# Shaping a minibinder against a UPF0033 domain protein

Our target is a UPF0033 domain-containing protein from an unclassified Nitrospirota bacterium, and the sequence may cover just one domain.

Here is the target: MIEATLNAAFCPPVEQKRIVVERRRAQNGIIGAEVAVDKTIDARGAYCPTPLMELMAAIKHEPSGSVIEVLSSVPGSAKEIPFWADRAGHAHLKTEKKQGYWSIVIRKK

And here is our starting binder, 64 residues forming two helices: SEEEIRIMAEVFGRMDQALADPADKLIREHGDTPETYRAIAKHDRFFRKNMARGKRMFARIINQ

Computed backbone of the complex, before any changes:
Amino acid sequence: MIEATLNAAFCPPVEQKRIVVERRRAQNGIIGAEVAVDKTIDARGAYCPTPLMELMAAIKHEPSGSVIEVLSSVPGSAKEIPFWADRAGHAHLKTEKKQGYWSIVIRKK
Amino acid sequence: SEEEIRIMAEVFGRMDQALADPADKLIREHGDTPETYRAIAKHDRFFRKNMARGKRMFARIINQ
Repeated sequence: MIEATLNAAFCPPVEQKRIVVERRRAQNGIIGAEVAVDKTIDARGAYCPTPLMELMAAIKHEPSGSVIEVLSSVPGSAKEIPFWADRAGHAHLKTEKKQGYWSIVIRKK
Repeated sequence: SEEEIRIMAEVFGRMDQALADPADKLIREHGDTPETYRAIAKHDRFFRKNMARGKRMFARIINQ
């Protein structure tokens, strides 16, 4: 209980900065298309800061514009990954809370 | 790069600061007892091991 509480509170709650709906709007008049994920990183079961480190390692080898999804069971990932992405110049496209984990989607600049 | 190092120092600092408020809450909720302090100390050791590992991972990433 105490350790679980510390783990849950270790990273602050996610600050909602934006929700980005990509593509299909400007040139074709088509609205609402979801962005396809090029790579998924399953970091569920890893403790902070490992999910972010795995993202950084993977994104380094991706071409500009690649869309990467990170799955993490740590609530802090839902806050720190978007924070890092914004500071690094990448785009935070989406964060979704699912059952027992978070899906965080980033587009490499 | 130097910018990557600055950004990650900020991220690691945010993670270090996130622990203090939950520890105070746990003391209030579970009591100012040796068991409560032992659990906090155990988590702190675990946290520091994971942060050290994360810093090593970061160092490898920026050197590749």

The site is mostly helical. It takes in the target's N-terminal stretch from M1 to C11, a loop carrying Y47 and P49, a helix presenting M53 and M56, and another presenting E80, F83 and R87.

Every structure and binding outcome here is computed, with nothing measured. Each step mutates the binder and compares it with the parent, the best design so far.

## Step 1: A18S/L26A/R53K

A18S/L26A/R53K leaves predicted binding about the same, so we keep the parent. In the first helix, A26 retains leucine's contacts with target T5 and L6 but loses I2, while binder P22, K25 and E29 pick up contacts nearby. S18, like the alanine, only grazes target F10. In the second helix, K53 gives up arginine's hydrogen bond to target T50 and sits near the like-charged target K17. Gains and losses may cancel.

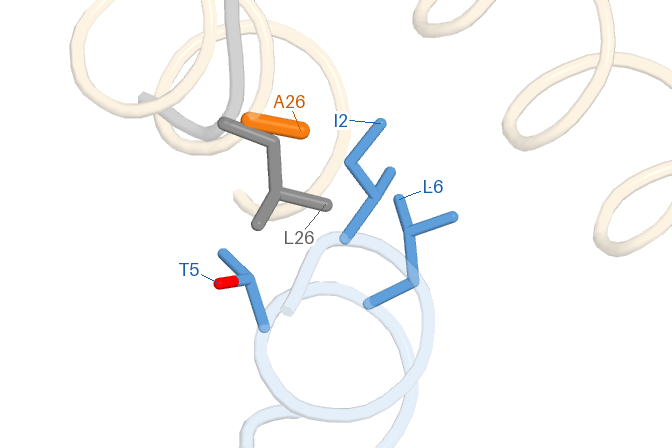
L26A beside target I2, T5 and L6, with the old side chain gray, the new one orange and the target's residues blue. In every panel, a dashed line is a polar contact in that particular model; the discussion ignores those that don't recur across predictions.

## Step 2: E3G/L26A

E3G/L26A is predicted to strengthen binding and becomes the parent. Binder E3 only brushed target R87, and glycine makes no lasting contact. Again, binder P22 gains target L6, K25 gains T5, and E29 hydrogen-bonds to T5. Perhaps the smaller alanine lets the helix settle closer. But step 1 had those contacts too, so either E3G contributes or the earlier companions masked a benefit.

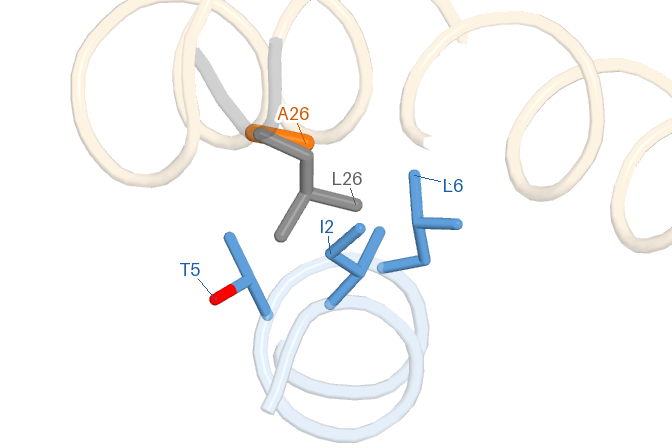
L26A with target I2, T5 and L6.

## Step 3: V11F/F46E

V11F/F46E is a poorer predicted binder, and we drop it. Binder V11 rested on target F83, whereas phenylalanine reaches toward P49, L52 and E80, and its neighbors E10, R14 and F12 each lose a contact. Meanwhile, glutamate at binder 46 abandons target Y47. Crowding at one position and lost hydrophobic cover at the other are both plausible costs.

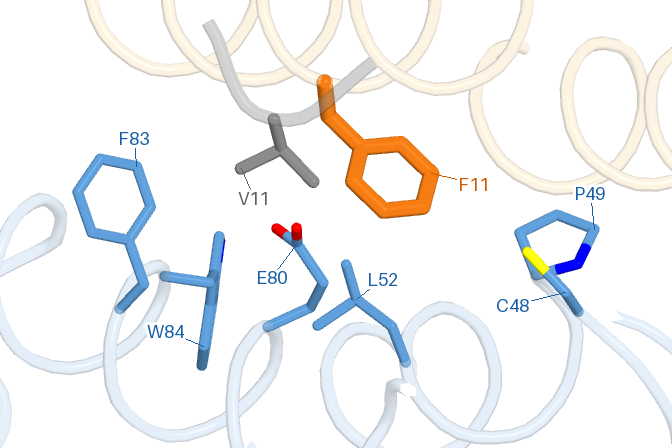
V11F among target C48, P49, L52, E80, F83 and W84.

## Step 4: H30W/I40Y/N50W

H30W/I40Y/N50W is expected to hurt, so the parent stays. Binder W30 still hydrogen-bonds to target T5 but loses histidine's bond to the M1 backbone. Y40 meets target L6, as isoleucine did. W50 spreads across target A46, Y47 and T50, giving up asparagine's bond to Q16. Binder H43 also loses its bond to the target L6 backbone, so the bulky rings seem to come at the expense of polar pairings.

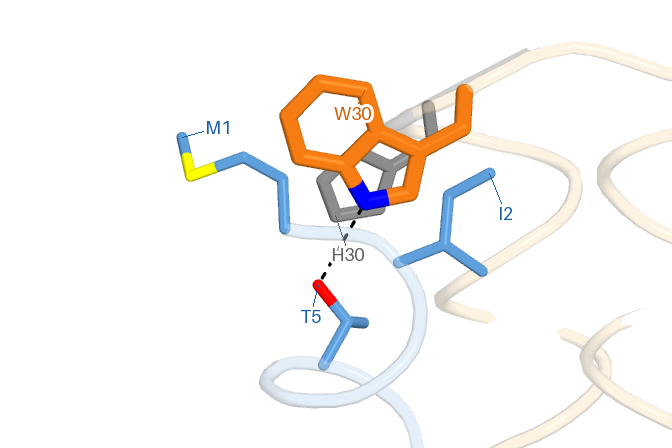
H30W next to target M1, I2 and T5.

## Step 5: R14Y/P22H/E29L

With R14Y/P22H/E29L, predicted binding is essentially unchanged, and we carry nothing forward. Binder Y14 trades the salt bridge with target E80 for packing that extends to K79. H22 moves from target L6 and F10 to A8 and A9, and L29 cannot hydrogen-bond to T5. Binder F12 loses its contacts too. These polar links may be dispensable, or the new packing may compensate.

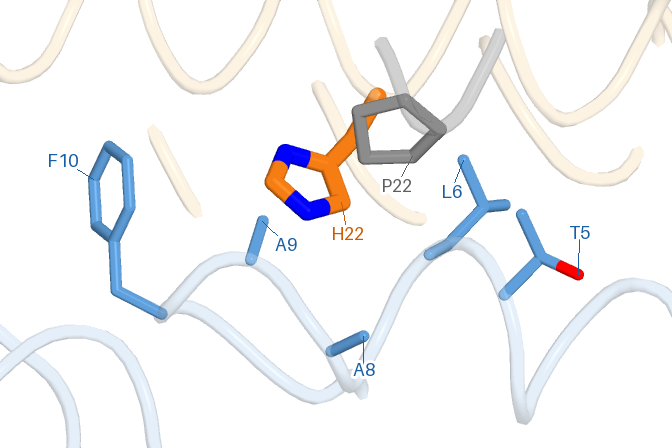
P22H near target T5, L6, A8, A9 and F10.

## Step 6: Y37R/R60E

Y37R/R60E makes no real predicted difference, and the parent stands. Neither of these second-helix positions holds a steady contact with the target, before or after, which probably explains why even a charge reversal is tolerated.

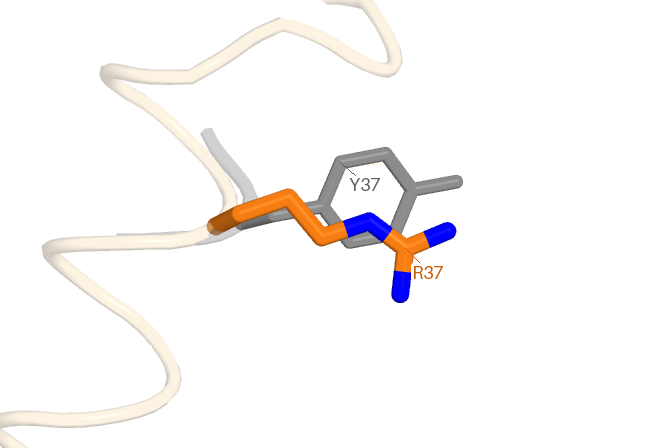
Y37R, with no target residue close enough to draw.

## Step 7: N50W/M57I

N50W/M57I is a predicted loss and is set aside. Binder I57 keeps methionine's contact with target M53. W50 again exchanges the hydrogen bond to target Q16 for broader packing around Y47, and binder A26 slips off target T5. Two losses sharing N50W cast suspicion on the tryptophan, though it never appears alone.

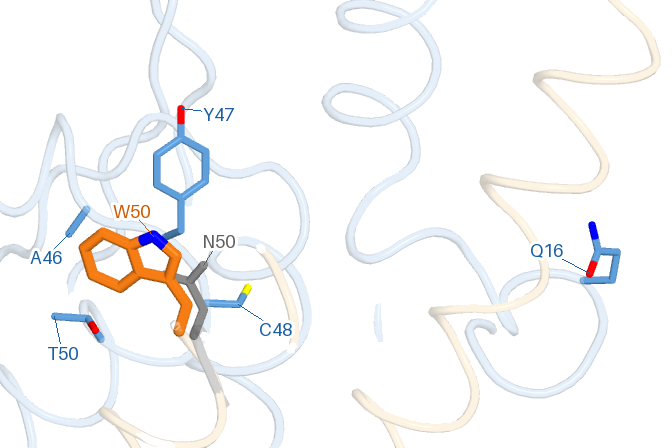
N50W with target Q16, A46, Y47, C48 and T50.

## Step 8: K25G/N50D

K25G/N50D is predicted to weaken binding, so we stay with the parent. Binder D50 still lies against target Y47 but loses the Q16 bond. Aspartate has asparagine's shape, yet it carries a charge and lacks the amide donor. Binder G25 gives up most of lysine's contact with target T5, and glycine may also loosen the helix. Either mutation could be responsible.

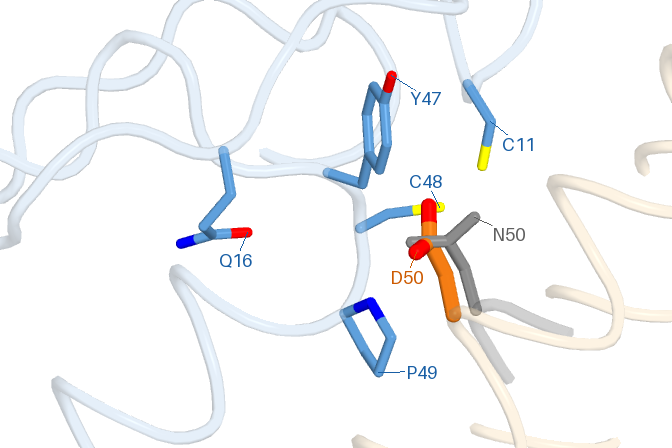
N50D beside target C11, Q16, Y47, C48 and P49.

## Step 9: F12M/F58Y

F12M/F58Y is a much poorer predicted binder, and we discard it. Binder M12 still touches target P49 and M53, while Y58 keeps M56 and adds M53. The contacts do not explain so large a drop. Possibly this greasy patch suits phenylalanine better than a flexible chain or a ring bearing a hydroxyl.

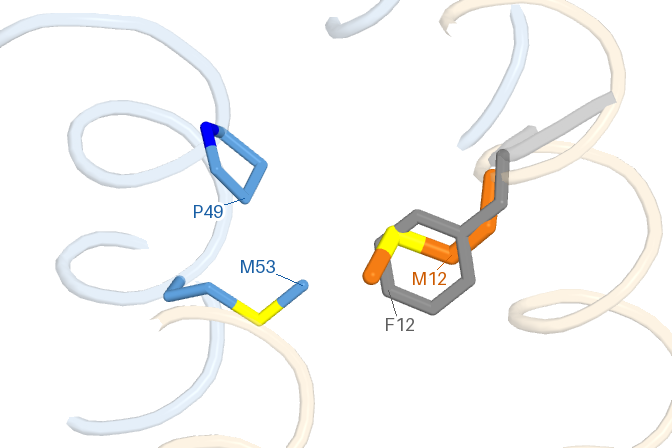
F12M against target P49 and M53.

## Step 10: I7W/P22L

I7W/P22L brings a large predicted loss and goes no further. In the parent, binder I7 lies against target R87, and P22 against L6 and F10. The variant cannot be placed reliably on the target, so we have no new contacts to read. Tryptophan may be too large here, but we cannot clear the leucine.

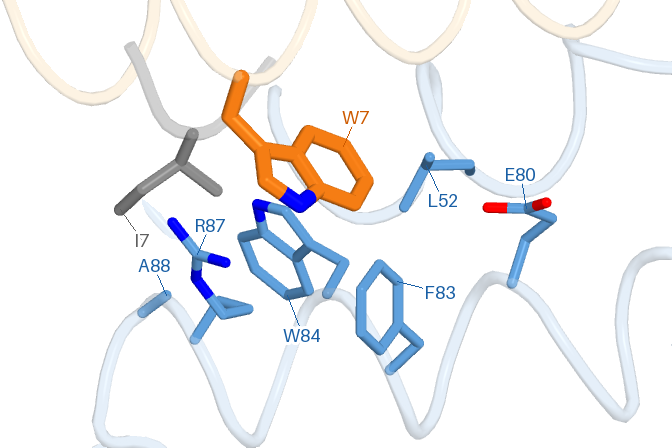
I7W with target L52, E80, F83, W84, R87 and A88.

## Step 11: R53K/F58L/I61V

R53K/F58L/I61V is expected to hurt binding, and the parent remains. Binder K53 again loses the hydrogen bond to target T50. L58 stays on target M56 with a smaller side chain, and V61 keeps M56, A57 and the backbone bond to K60 but no longer reaches M53. Since R53K also appeared in a neutral step, thinner cover over the methionines is a reasonable suspect.

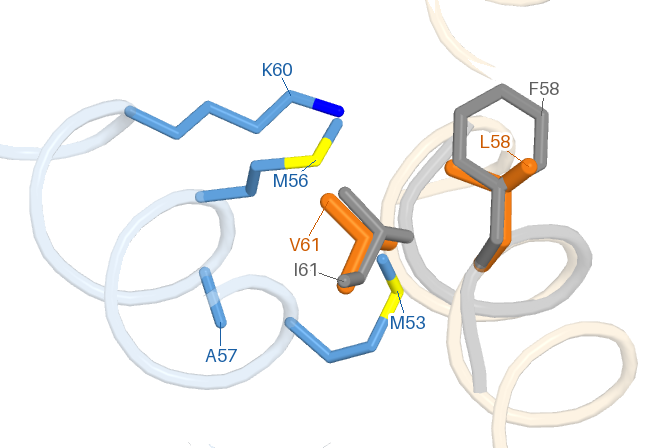
I61V and F58L facing target M53, M56, A57 and K60.

## Step 12: P22E/A39E

P22E/A39E is predicted to strengthen binding greatly and becomes our parent. The contacts say surprisingly little. Binder E22 only skims target T5, L6, A8 and A9, and E39 meets I2, as alanine did. Binder H43 gains target N7, while N50 loses Y47. Removing a proline could relax the first helix, but histidine and leucine removed it too, without a gain in those variants. Glutamate itself may matter, at either position.

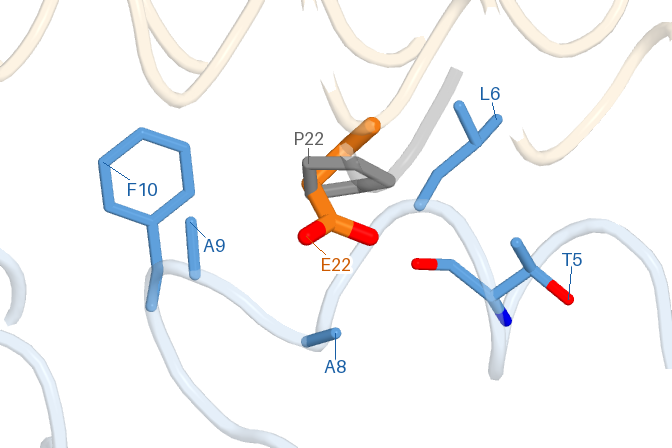
P22E near target T5, L6, A8, A9 and F10.

## Step 13: L19Y/G54L

L19Y/G54L is expected to hurt badly, so we leave it behind. Binder Y19 loses leucine's packing on target F10. L54 presses on target P49 and M53, which glycine scarcely reached, and binder F12 loses P49. Other contacts shift along both helices, suggesting that the new bulk displaces a good fit.

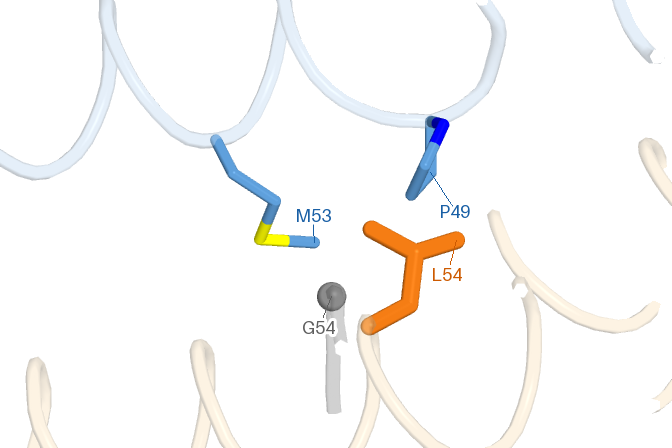
G54L against target P49 and M53.

## Step 14: T36M/G54K

T36M/G54K also shows a large predicted loss, and the parent is retained. Binder T36 was at the fringe of target I2, and G54 just within reach of P49 and M53. No trustworthy bound arrangement emerges for the variant. With both leucine and lysine, we might infer that position 54 has little room, though each came with another mutation.

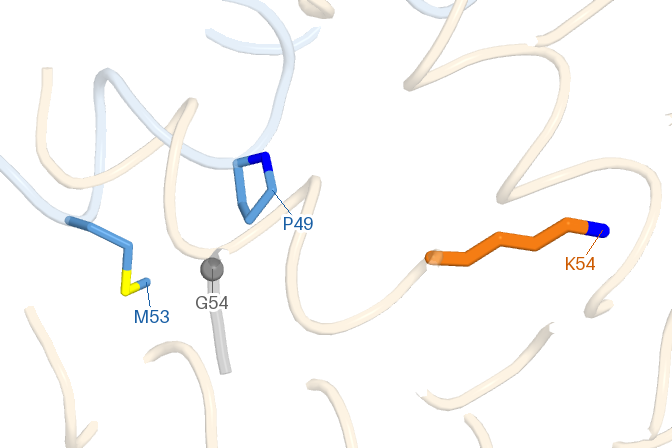
G54K beside target P49 and M53, with the variant laid onto the parent's pose.

## Step 15: K25R/Y37R/F46L

K25R/Y37R/F46L is a better predicted binder, and we adopt all three mutations. Binder R25 keeps the contact with target T5, R37 remains away from the target, and L46 stays on Y47. Around them, binder M15 gains target F10 and C48, and N50 regains Y47, although H43 loses N7. Leucine may preserve the hydrophobic contact that glutamate lost while letting its neighbors close in, but we cannot assign the credit.

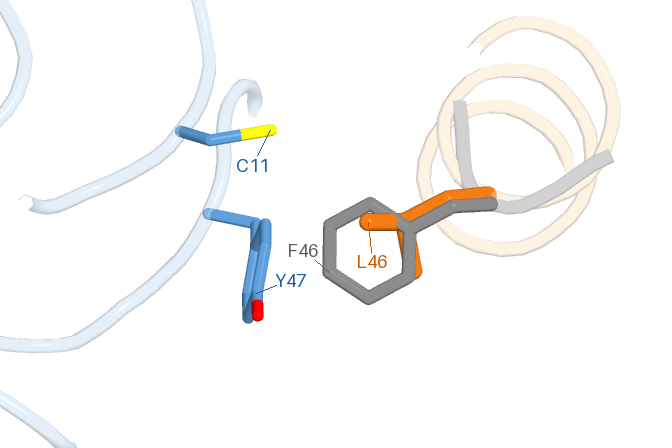
F46L next to target C11 and Y47.

## Step 16: I7V/I40V/N50I

I7V/I40V/N50I is predicted to weaken binding sharply and is rejected. Binder V7 keeps target R87 but exchanges A88 for F83 and W84. V40 stays on target L6, and I50 on Y47. Binder E4 gains contacts, yet F12 loses target M53, M15 loses E80 and L46 loses Y47. The binder appears to shift, sacrificing central packing for contacts at its tip.

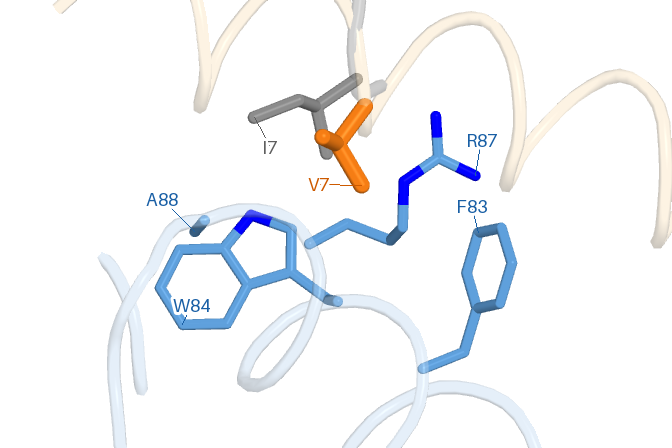
I7V among target F83, W84, R87 and A88.

## The resulting design

The best design comes from step 15 and carries E3G/P22E/K25R/L26A/Y37R/A39E/F46L. It is a far better predicted binder than the start, with a confidently modelled interface in which binder E22 now packs against target L6 and F10 and hydrogen-bonds to the A9 backbone.

Its sequence is: SEGEIRIMAEVFGRMDQALADEADRAIREHGDTPETRREIAKHDRLFRKNMARGKRMFARIINQ

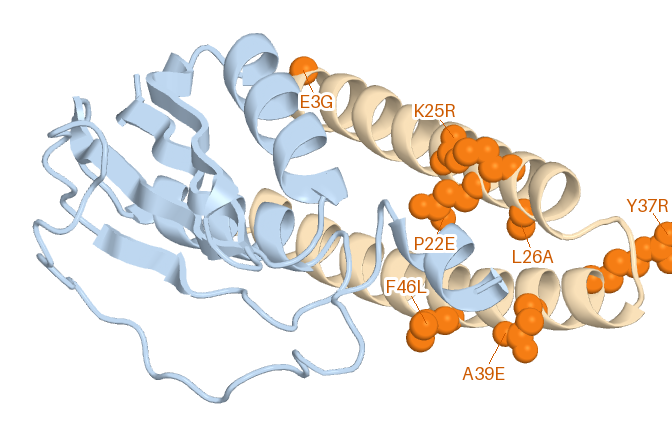
The final complex, with the target pale blue, the binder pale orange and side chains that differ from the start as orange spheres.

## What this target wants

The predictions favor a closely fitted hydrophobic center. Binder M8, F12, M15, M57, F58 and I61 cover the target from P49 to A57, with glycine leaving space at binder 54. Against the target's F83 and R87, they favor keeping the moderately sized I7 and V11, flanked by salt bridges from binder E10 to R87 and R14 to E80, though the latter may be replaceable.

Along the target's N-terminal stretch, the favored combination is a small alanine at binder 26, glutamates at 22 and 39, a long side chain at 25, and hydrogen bonds from E29, H30 and H43. Beside target Y47, it is leucine at binder 46 and a small, neutral amide at 50, where every replacement was part of a predicted loss.

Because mutations came in groups, the warnings are inferences. The predictions argue against large rings at binder 7, 11 and 50, charge at 46 or 50, bulky side chains at 54, and disturbing the phenylalanines and isoleucine over the target's methionines. Extra contact is often no predicted gain when it costs the neighbors theirs.